Editing an antibody Fv against an eCIS core domain-containing protein

The target is an eCIS core domain-containing protein: MDVKDIRIKEKSLKARIAAWVLGVDNVAFTLGKTIYLHNASKLEFLCDERWVKHELEHVEQFRRHGFLPFVFKYFIETLRKGYYNNKYEVEARQAERR

The starting Fv, numbered sequentially along its heavy (H:) and light (L:) chains, is: VH: QVQLVQSGAEVKKPGASVKVSCKASGYTSNEFTINWVRQATGQGLEWMGWIHMLFDEKGYAQKFQGRVTMTRNTSISTAYMELSSLRSEDTAVYYCARLIYTDGSGYFDYWGQGTTVTVSS VL: QSVLTQPPSVSAAPGQKVTISCSGSSSNIGSYSVSWYQQLPGTAPKLLIYDNNKRPSGIPDRFSGSKSGTSATLGITGLQTGDEADYYCGTFDIKEEYKWVFGGGTKLTVL

Predicted complex (target, then binder):
């Protein structure tokens, strides 16, 4: 994976809205090749190997499925299985251990 | 075992620049940051900034913005810290250290031996 | 001046017990695990305690750590003359521009 194309943005409104919806204090939110952070610094995120691997799997899912197709597939899977059991979230959690 | 080896002592005049190197060895992946910390004689530790050895990411403490540049050469596993417009207050020992993060805990597990930089007229 | 506050010095006799405090805020110790570093005279700092209370291999169990609220404490029992050093706490801080902070350091003298 070529990590040089990946962008990380702190203090993101998108990530703040996601944190509010999920009821958590901090979150990383991945769209395409961009990882958006709320209430977490780049240093904190990049030092957390498992967290980085989780979001990198989402980057790879966007590449593999295509941007818009993946958004649709992710949405449908969330409706079927919920957030935690969404197969794409399960894949990302499995990537943390690789 | 991870080892961080720094370049030797430097003596500089005010207004000059210094570039300190930190060679890392004994690690299995580049998924870590090298942080720079300085310590003036009889003073505490002062964090200066960080550079990631894999991602194209770095950050500097606000005090050093505009005077510090951190770079790396991944082919030789070496990080660099360059401090410009030196003043006598920059006289200190400069350390590199590896910051790691495990299960919500960040800490510096390995430190370089330190590089003494003396700024005198 | 440090974001994390430590006493400038502490002292005790060999065999005694000492504690070193580290006071912070909700943006640092209140949100993140604390690590402690020992700096023997003329040497680089060395990791002593991580994740609030864990010891790396080679650190004897007479060194201990704890965290409560926005404060952390390093405990040392059975003091030896070789424990005479400077001790620093450190952690992340999400509100500080530089992202990592150290305490001001505590000089331990063994009398």

Every structure and binding outcome here comes from computation rather than experiment.

Before L:Tyr32 to Phe goes on the order sheet, is it predicted to hurt binding? Yes, predicted binding suffers. In the starting design, this CDR-L1 tyrosine rests against target Glu44 and hydrogen bonds to it. Phenylalanine keeps the ring but lacks the hydroxyl, so losing that bond is the likely cost, though the variant cannot be placed reliably on the target. The tyrosine stays.

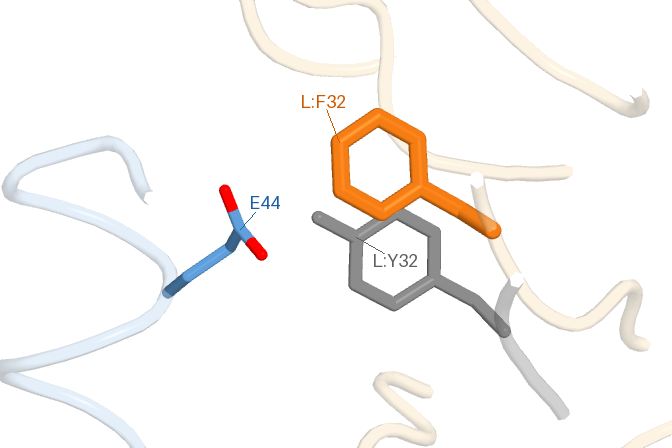
L:Tyr32 to Phe beside target Glu44, with the old side chain in gray, the new one in orange and the target in blue. The close-ups each come from a single predicted structure, whose polar contacts are dashed; the text counts only contacts that most of the models share.

Is the Fv predicted to bind better with H:Trp50 to Pro and H:Asp103 to Leu? No, worse. H:Trp50, in CDR-H2, covers target Lys42, Leu43 and Leu46, while H:Asp103, in CDR-H3, has no stable contact. The edited complex is too uncertain to read. Proline may remove packing and strain the backbone, but this round cannot separate the two edits, and both are dropped.

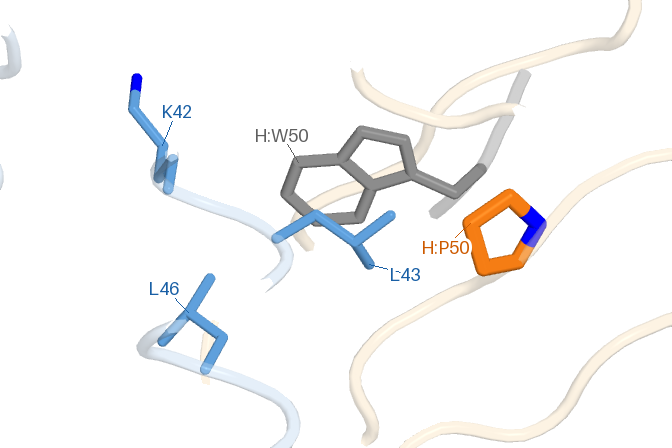
H:Trp50 to Pro, with target Lys42, Leu43 and Leu46.

Does H:Tyr101 to Leu make the Fv a less effective binder in the model? No, it is about equally effective. This CDR-H3 residue gives up its packing against target Glu44 but still touches Cys47 and Asp48, and H:Ser29 and H:Glu31 gain contacts with target Glu49. The backbone-to-backbone hydrogen bond with Cys47 survives. It needs no particular side chain, which may explain the tolerance. The edit is not kept.

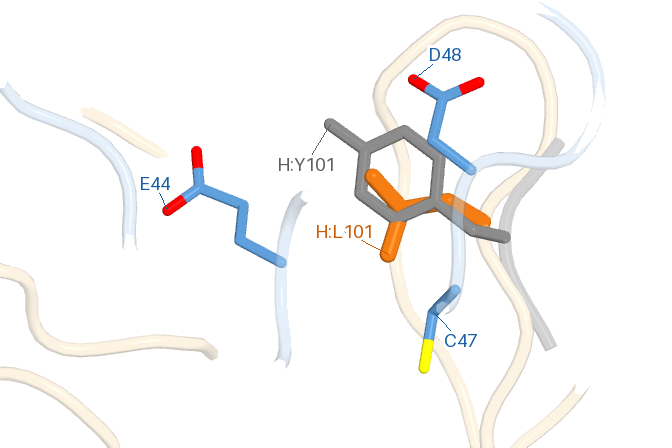
H:Tyr101 to Leu, with target Glu44, Cys47 and Asp48.

If H:Glu57 to Trp is made, does predicted binding suffer? Yes, severely. The CDR-H2 glutamate forms a salt bridge with target Lys42 and also lies against Ile8 and Leu46. No dependable structure emerges with tryptophan, but it probably costs the charge pairing while forcing a bulky ring into a space suited to a slimmer side chain. The glutamate stays.

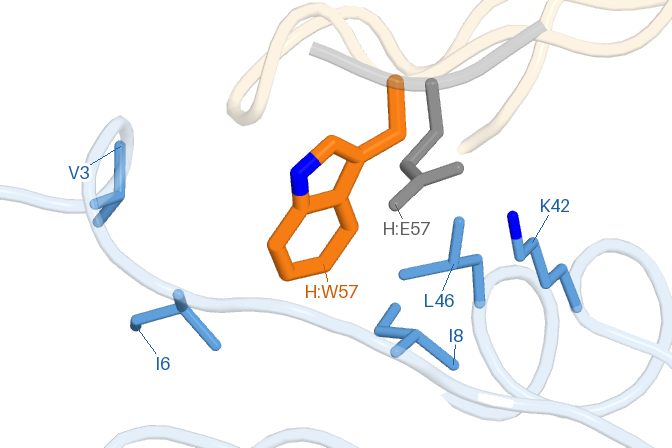
H:Glu57 to Trp, with target Val3, Ile6, Ile8, Lys42 and Leu46.

Relative to the best design so far, is the H:His52 to Met variant predicted to bind more tightly or more loosely? More loosely. The histidine, also in CDR-H2, sits against target Leu46. Its compact ring may fit there better than a flexible methionine, although the variant's placement is too doubtful to confirm this. The starting design remains the best so far.

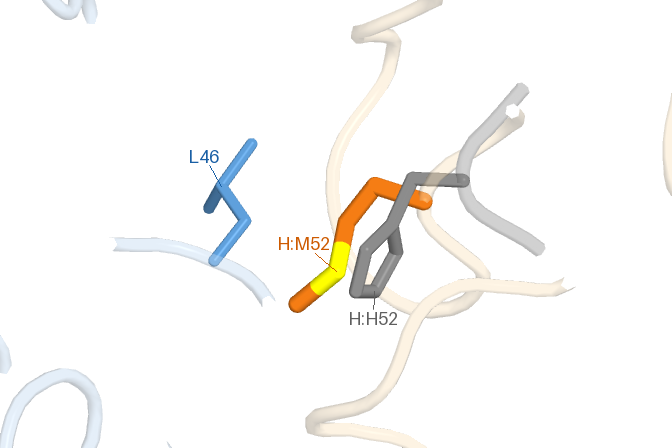
H:His52 to Met, with target Leu46.

Before ordering H:Phe55 to Leu, should we expect it to hurt binding? No, it is actually predicted to help. Phenylalanine at this CDR-H2 position reaches target Val3, Leu46, Val52 and Leu56, whereas leucine meets only Val3. Meanwhile H:Ser29 gains a hydrogen bond to target Glu49, and H:Glu31 settles against Val52. The smaller side chain may let CDR-H1 seat better, so one residue's contacts can be a poor guide to the whole interface. The edit is carried forward.

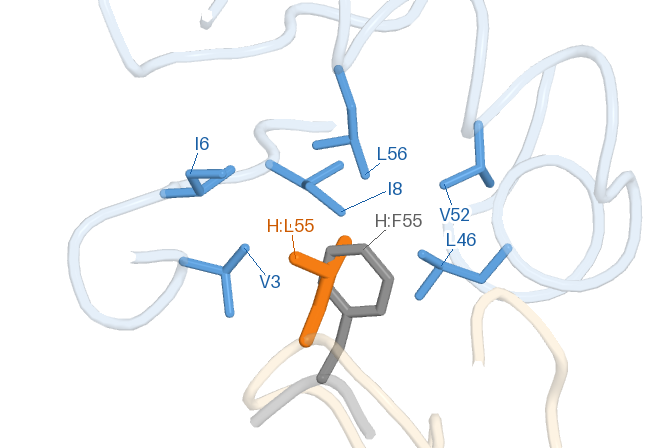
H:Phe55 to Leu, with target residues including Val3, Leu46, Val52 and Leu56.

Is modelled binding better with H:Glu31 to Ser and H:Leu54 to Phe? No, about the same. In CDR-H1, serine removes a negative charge near target Glu49 but also loses the glutamate's packing against Val52 and Lys53. In CDR-H2, phenylalanine keeps the contact with target Val3 and extends to Leu56. Gains and losses may cancel, and neither edit is kept.

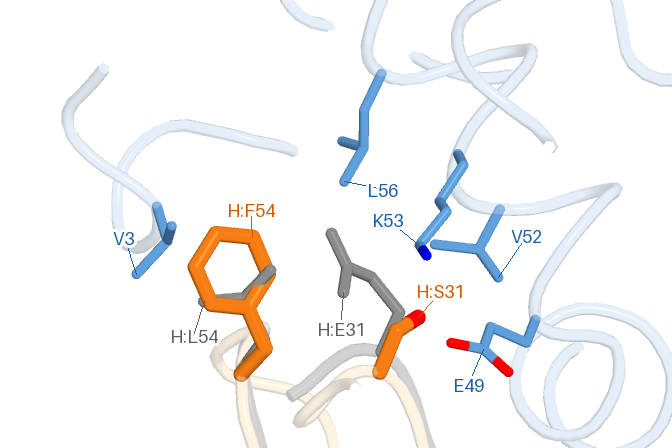
H:Glu31 to Ser and H:Leu54 to Phe, with target Val3, Glu49, Val52, Lys53 and Leu56.

Does H:Leu99 to Ser render the Fv less effective at binding, as computed? Yes, less effective. The CDR-H3 leucine lies against target Leu43 and Cys47, while serine only grazes Cys47. Contacts shift elsewhere too: H:Tyr101 gains a hydrogen bond to target Glu44, and H:Ser29 loses its bond to Glu49. A small polar side chain probably leaves this nonpolar patch poorly covered. The leucine stays.

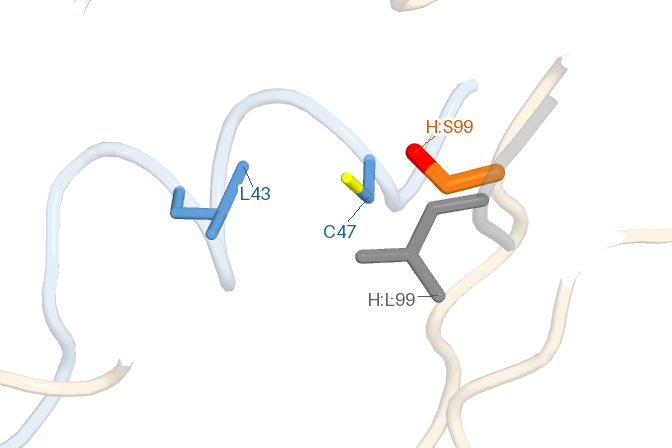
H:Leu99 to Ser, with target Leu43 and Cys47.

If H:Trp50 to Val and L:Lys99 to Ser are made together, is binding expected to suffer? No, it is predicted to hold steady. Valine keeps target Leu43 and trades Lys42 and Leu46 for Cys47, while the CDR-L3 serine, like the lysine, only skims the target. Hydrogen bonding to target Glu49 passes from H:Ser29 to H:Thr33, and H:His52 reaches Val52. This rearrangement may make up for the missing ring, which is dispensable at least in this pairing. Neither edit is adopted.

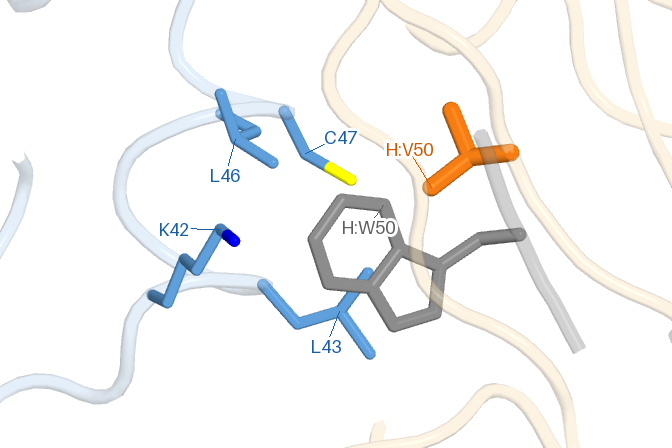
H:Trp50 to Val, with target Lys42, Leu43, Leu46 and Cys47.

Compared with the best design so far, does H:Thr102 to Tyr give a tighter or a looser binder in the model? Neither, as predicted affinity is about level. Both side chains merely brush target Asp48 from CDR-H3, so the larger ring appears to find nothing useful to cover. The threonine stays.

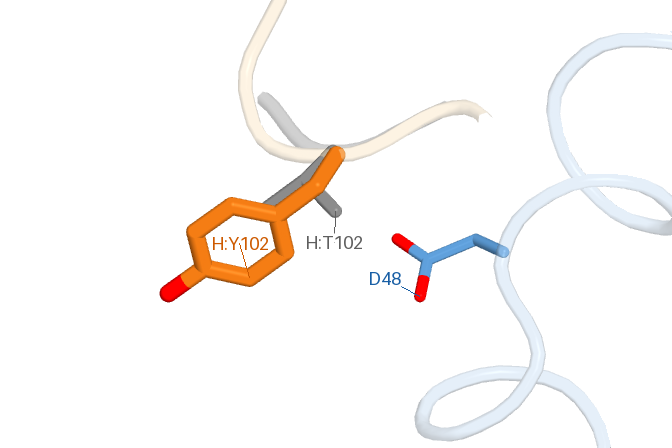
H:Thr102 to Tyr, with target Asp48.

Before L:Lys99 to Tyr is ordered, does the model say it hurts binding? Yes, predicted binding weakens. Lysine makes only glancing contact with target Ser41 and Leu43, whereas tyrosine packs against Leu43. Other contacts appear as well, including a hydrogen bond from H:His52 to the backbone of target Leu46. These apparent gains do not explain the result, and the edit is dropped.

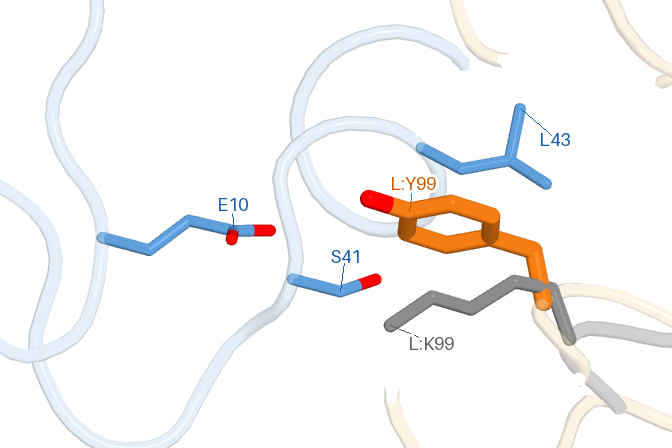
L:Lys99 to Tyr, with target Glu10, Ser41 and Leu43.

Is the Fv expected to bind better with H:Asp103 to Tyr and L:Lys99 to Phe? No, far worse. The new tyrosine just reaches target Asp48, where aspartate has no lasting contact, and the phenylalanine scarcely meets Leu43. H:His52 and H:Tyr101 even gain hydrogen bonds, so the contacts leave the drop unexplained. Together with the previous round, it suggests that an aromatic ring is a poor replacement for L:Lys99, though losing H:Asp103 may also matter. Both edits are discarded.

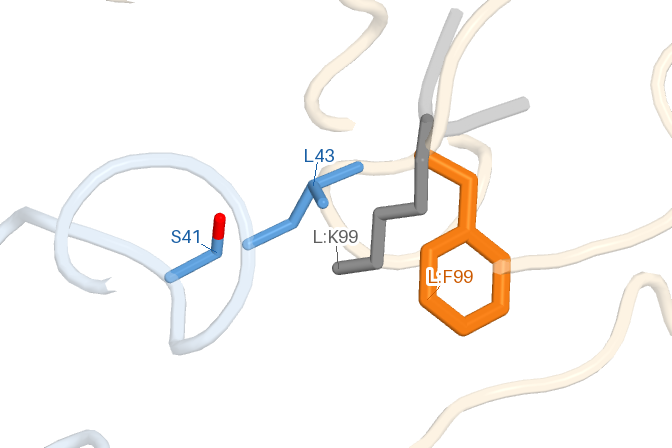
L:Lys99 to Phe, with target Ser41 and Leu43.

Does L:Tyr98 to Val make the modelled binding less effective? No, more effective. The CDR-L3 tyrosine has no consistent contact, but valine nestles against target Ser41 and Glu44, perhaps because a short branched side chain allows a closer approach. Across the interface, target Glu49 exchanges its hydrogen bond with H:Ser29 for a salt bridge with H:Arg98 and packing with H:Phe32, and is no longer near the like charge of H:Glu31. H:Leu99 loses contact with target Leu43. The valine is carried forward alongside H:Leu55.

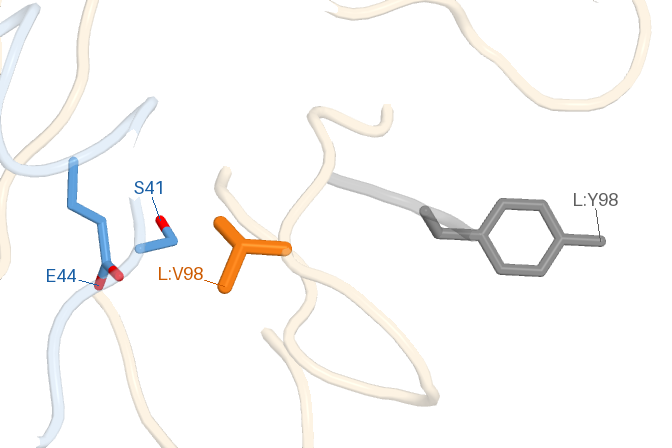
L:Tyr98 to Val, with target Ser41 and Glu44 and the old binder overlaid on the new pose.

If H:Thr28 to Ser is made, does computed binding suffer? No, it holds steady. Neither side chain at this CDR-H1 position keeps in touch with the target, so removing a methyl group presumably changes little. The edit is set aside.

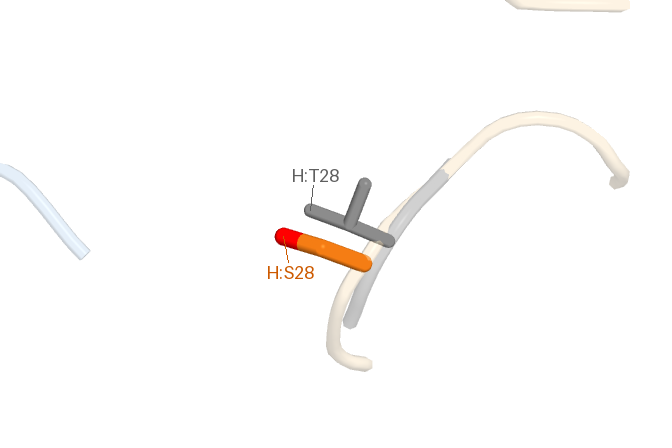
H:Thr28 to Ser, with no target residue near enough to draw.

Against the best design so far, is the variant with H:Leu99 to Ile and L:Val98 to Thr predicted to be tighter or looser? Much looser. Isoleucine still touches target Cys47, while threonine stays against Glu44 and now hydrogen bonds to Ser41. H:Thr33 swaps its packing against target Leu46 for a bond to that residue's backbone. The contacts do not account for so large a loss. Burying a hydroxyl may be costly, or isoleucine's branching may fit badly, but neither edit is isolated. Both are dropped.

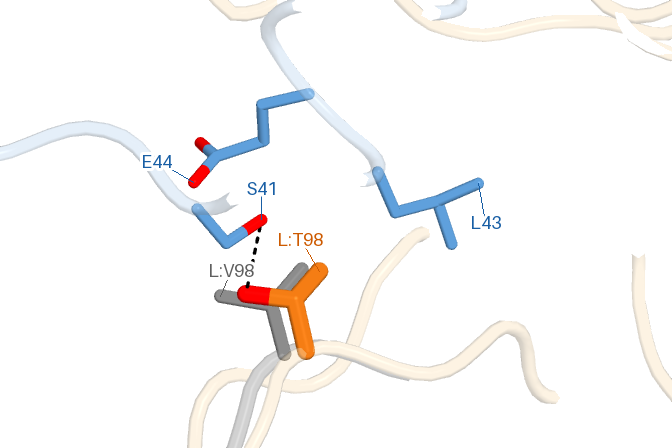
L:Val98 to Thr, with target Ser41, Leu43 and Glu44.

Before L:Glu96 to Asp joins an order, is it expected to hurt binding? No, the prediction is essentially neutral. The edit shortens a CDR-L3 side chain while keeping its charge, and neither version steadily engages the target, which likely explains the indifference. The glutamate stays.

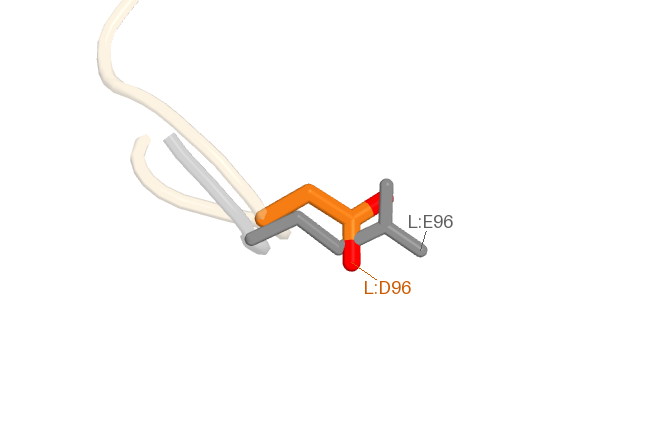
L:Glu96 to Asp, with no target residue close enough to show.

Does the Fv bind better in the model with H:Thr28 to Ser and L:Glu96 to Asp combined? No, about the same. Both positions still lack a stable target contact, and pairing these individually neutral edits reveals no joint benefit. The best design so far is unchanged.

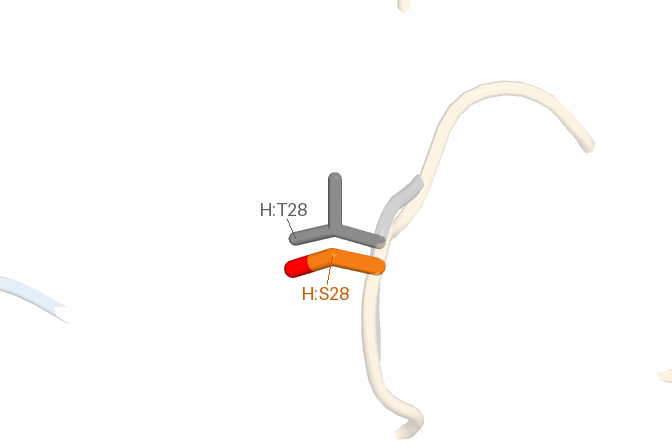
H:Thr28 to Ser in the paired variant, with no target residue within drawing range.

Are H:Glu31 to Ile and H:Met53 to Leu predicted to render the Fv less effective at binding? No, more effective. Going into this round, H:Glu31 lies against target Lys53 and Leu56, whereas isoleucine covers Glu49, Val52 and Lys53. Target Glu49 regains its hydrogen bond with H:Ser29 and parts from H:Phe32 and H:Arg98. Isoleucine plausibly suits Val52 and the carbon stems of its charged neighbours. The CDR-H2 position has no steady contact with either methionine or leucine, but could affect the loop's shape, so the credit belongs to the pair. Both edits are kept.

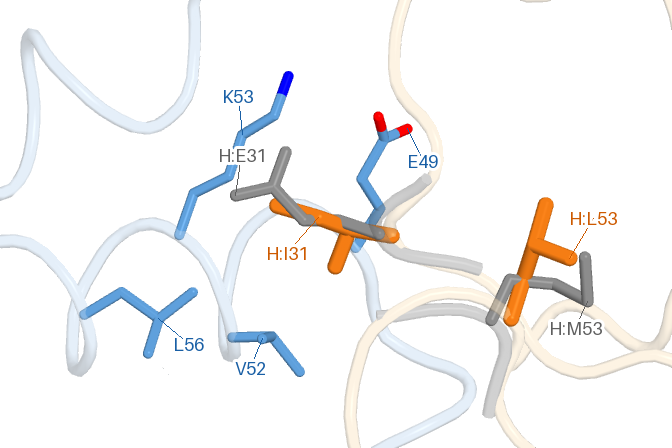
H:Glu31 to Ile and H:Met53 to Leu, with target Glu49, Val52, Lys53 and Leu56.

The best design overall carries H:Glu31 to Ile, H:Met53 to Leu, H:Phe55 to Leu and L:Tyr98 to Val. It is predicted to bind far better than the starting Fv, and its interface is modelled with confidence.

Its sequence is: VH: QVQLVQSGAEVKKPGASVKVSCKASGYTSNIFTINWVRQATGQGLEWMGWIHLLLDEKGYAQKFQGRVTMTRNTSISTAYMELSSLRSEDTAVYYCARLIYTDGSGYFDYWGQGTTVTVSS VL: QSVLTQPPSVSAAPGQKVTISCSGSSSNIGSYSVSWYQQLPGTAPKLLIYDNNKRPSGIPDRFSGSKSGTSATLGITGLQTGDEADYYCGTFDIKEEVKWVFGGGTKLTVL

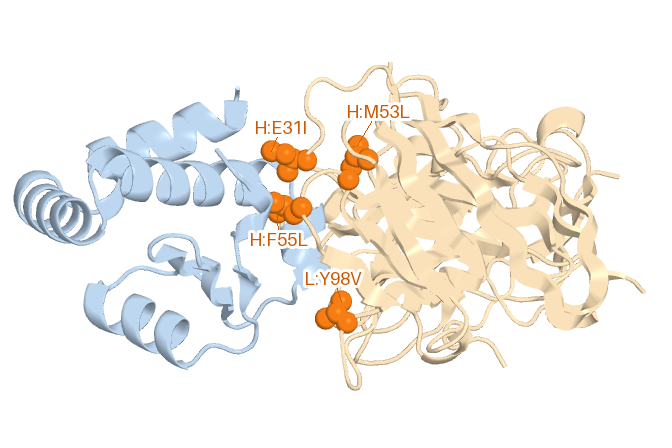
The whole final complex, with the target in pale blue, the binder in pale orange and the side chains that differ from the start as orange spheres.

The predictions favor a binder that covers the target's helical patch of Leu43, Leu46 and Cys47, here chiefly with H:Thr33, H:Trp50, H:His52, H:Leu99 and L:Phe92. Around that patch they favor well-matched polar partners: the negative charge of H:Glu57 for target Lys42, and the hydroxyl of L:Tyr32 for target Glu44. H:Tyr101 bonds to Cys47 through its backbone and can give way to leucine. Target Glu49 accepts several partners, with H:Ser29 serving in the final design.

Elsewhere, the predictions favor modest aliphatic side chains: H:Leu55 against target Val3, L:Val98 against Ser41 and Glu44, and H:Ile31, tested together with H:Leu53, against Glu49, Val52 and Lys53. They argue against removing the L:Tyr32 hydroxyl and against replacing H:Glu57 with tryptophan, H:His52 with methionine, H:Leu99 with serine or L:Lys99 with an aromatic residue. H:Pro50, H:Ile99, L:Thr98 and bulky replacements for H:Asp103 also call for caution, though each is tested only as part of a losing pair.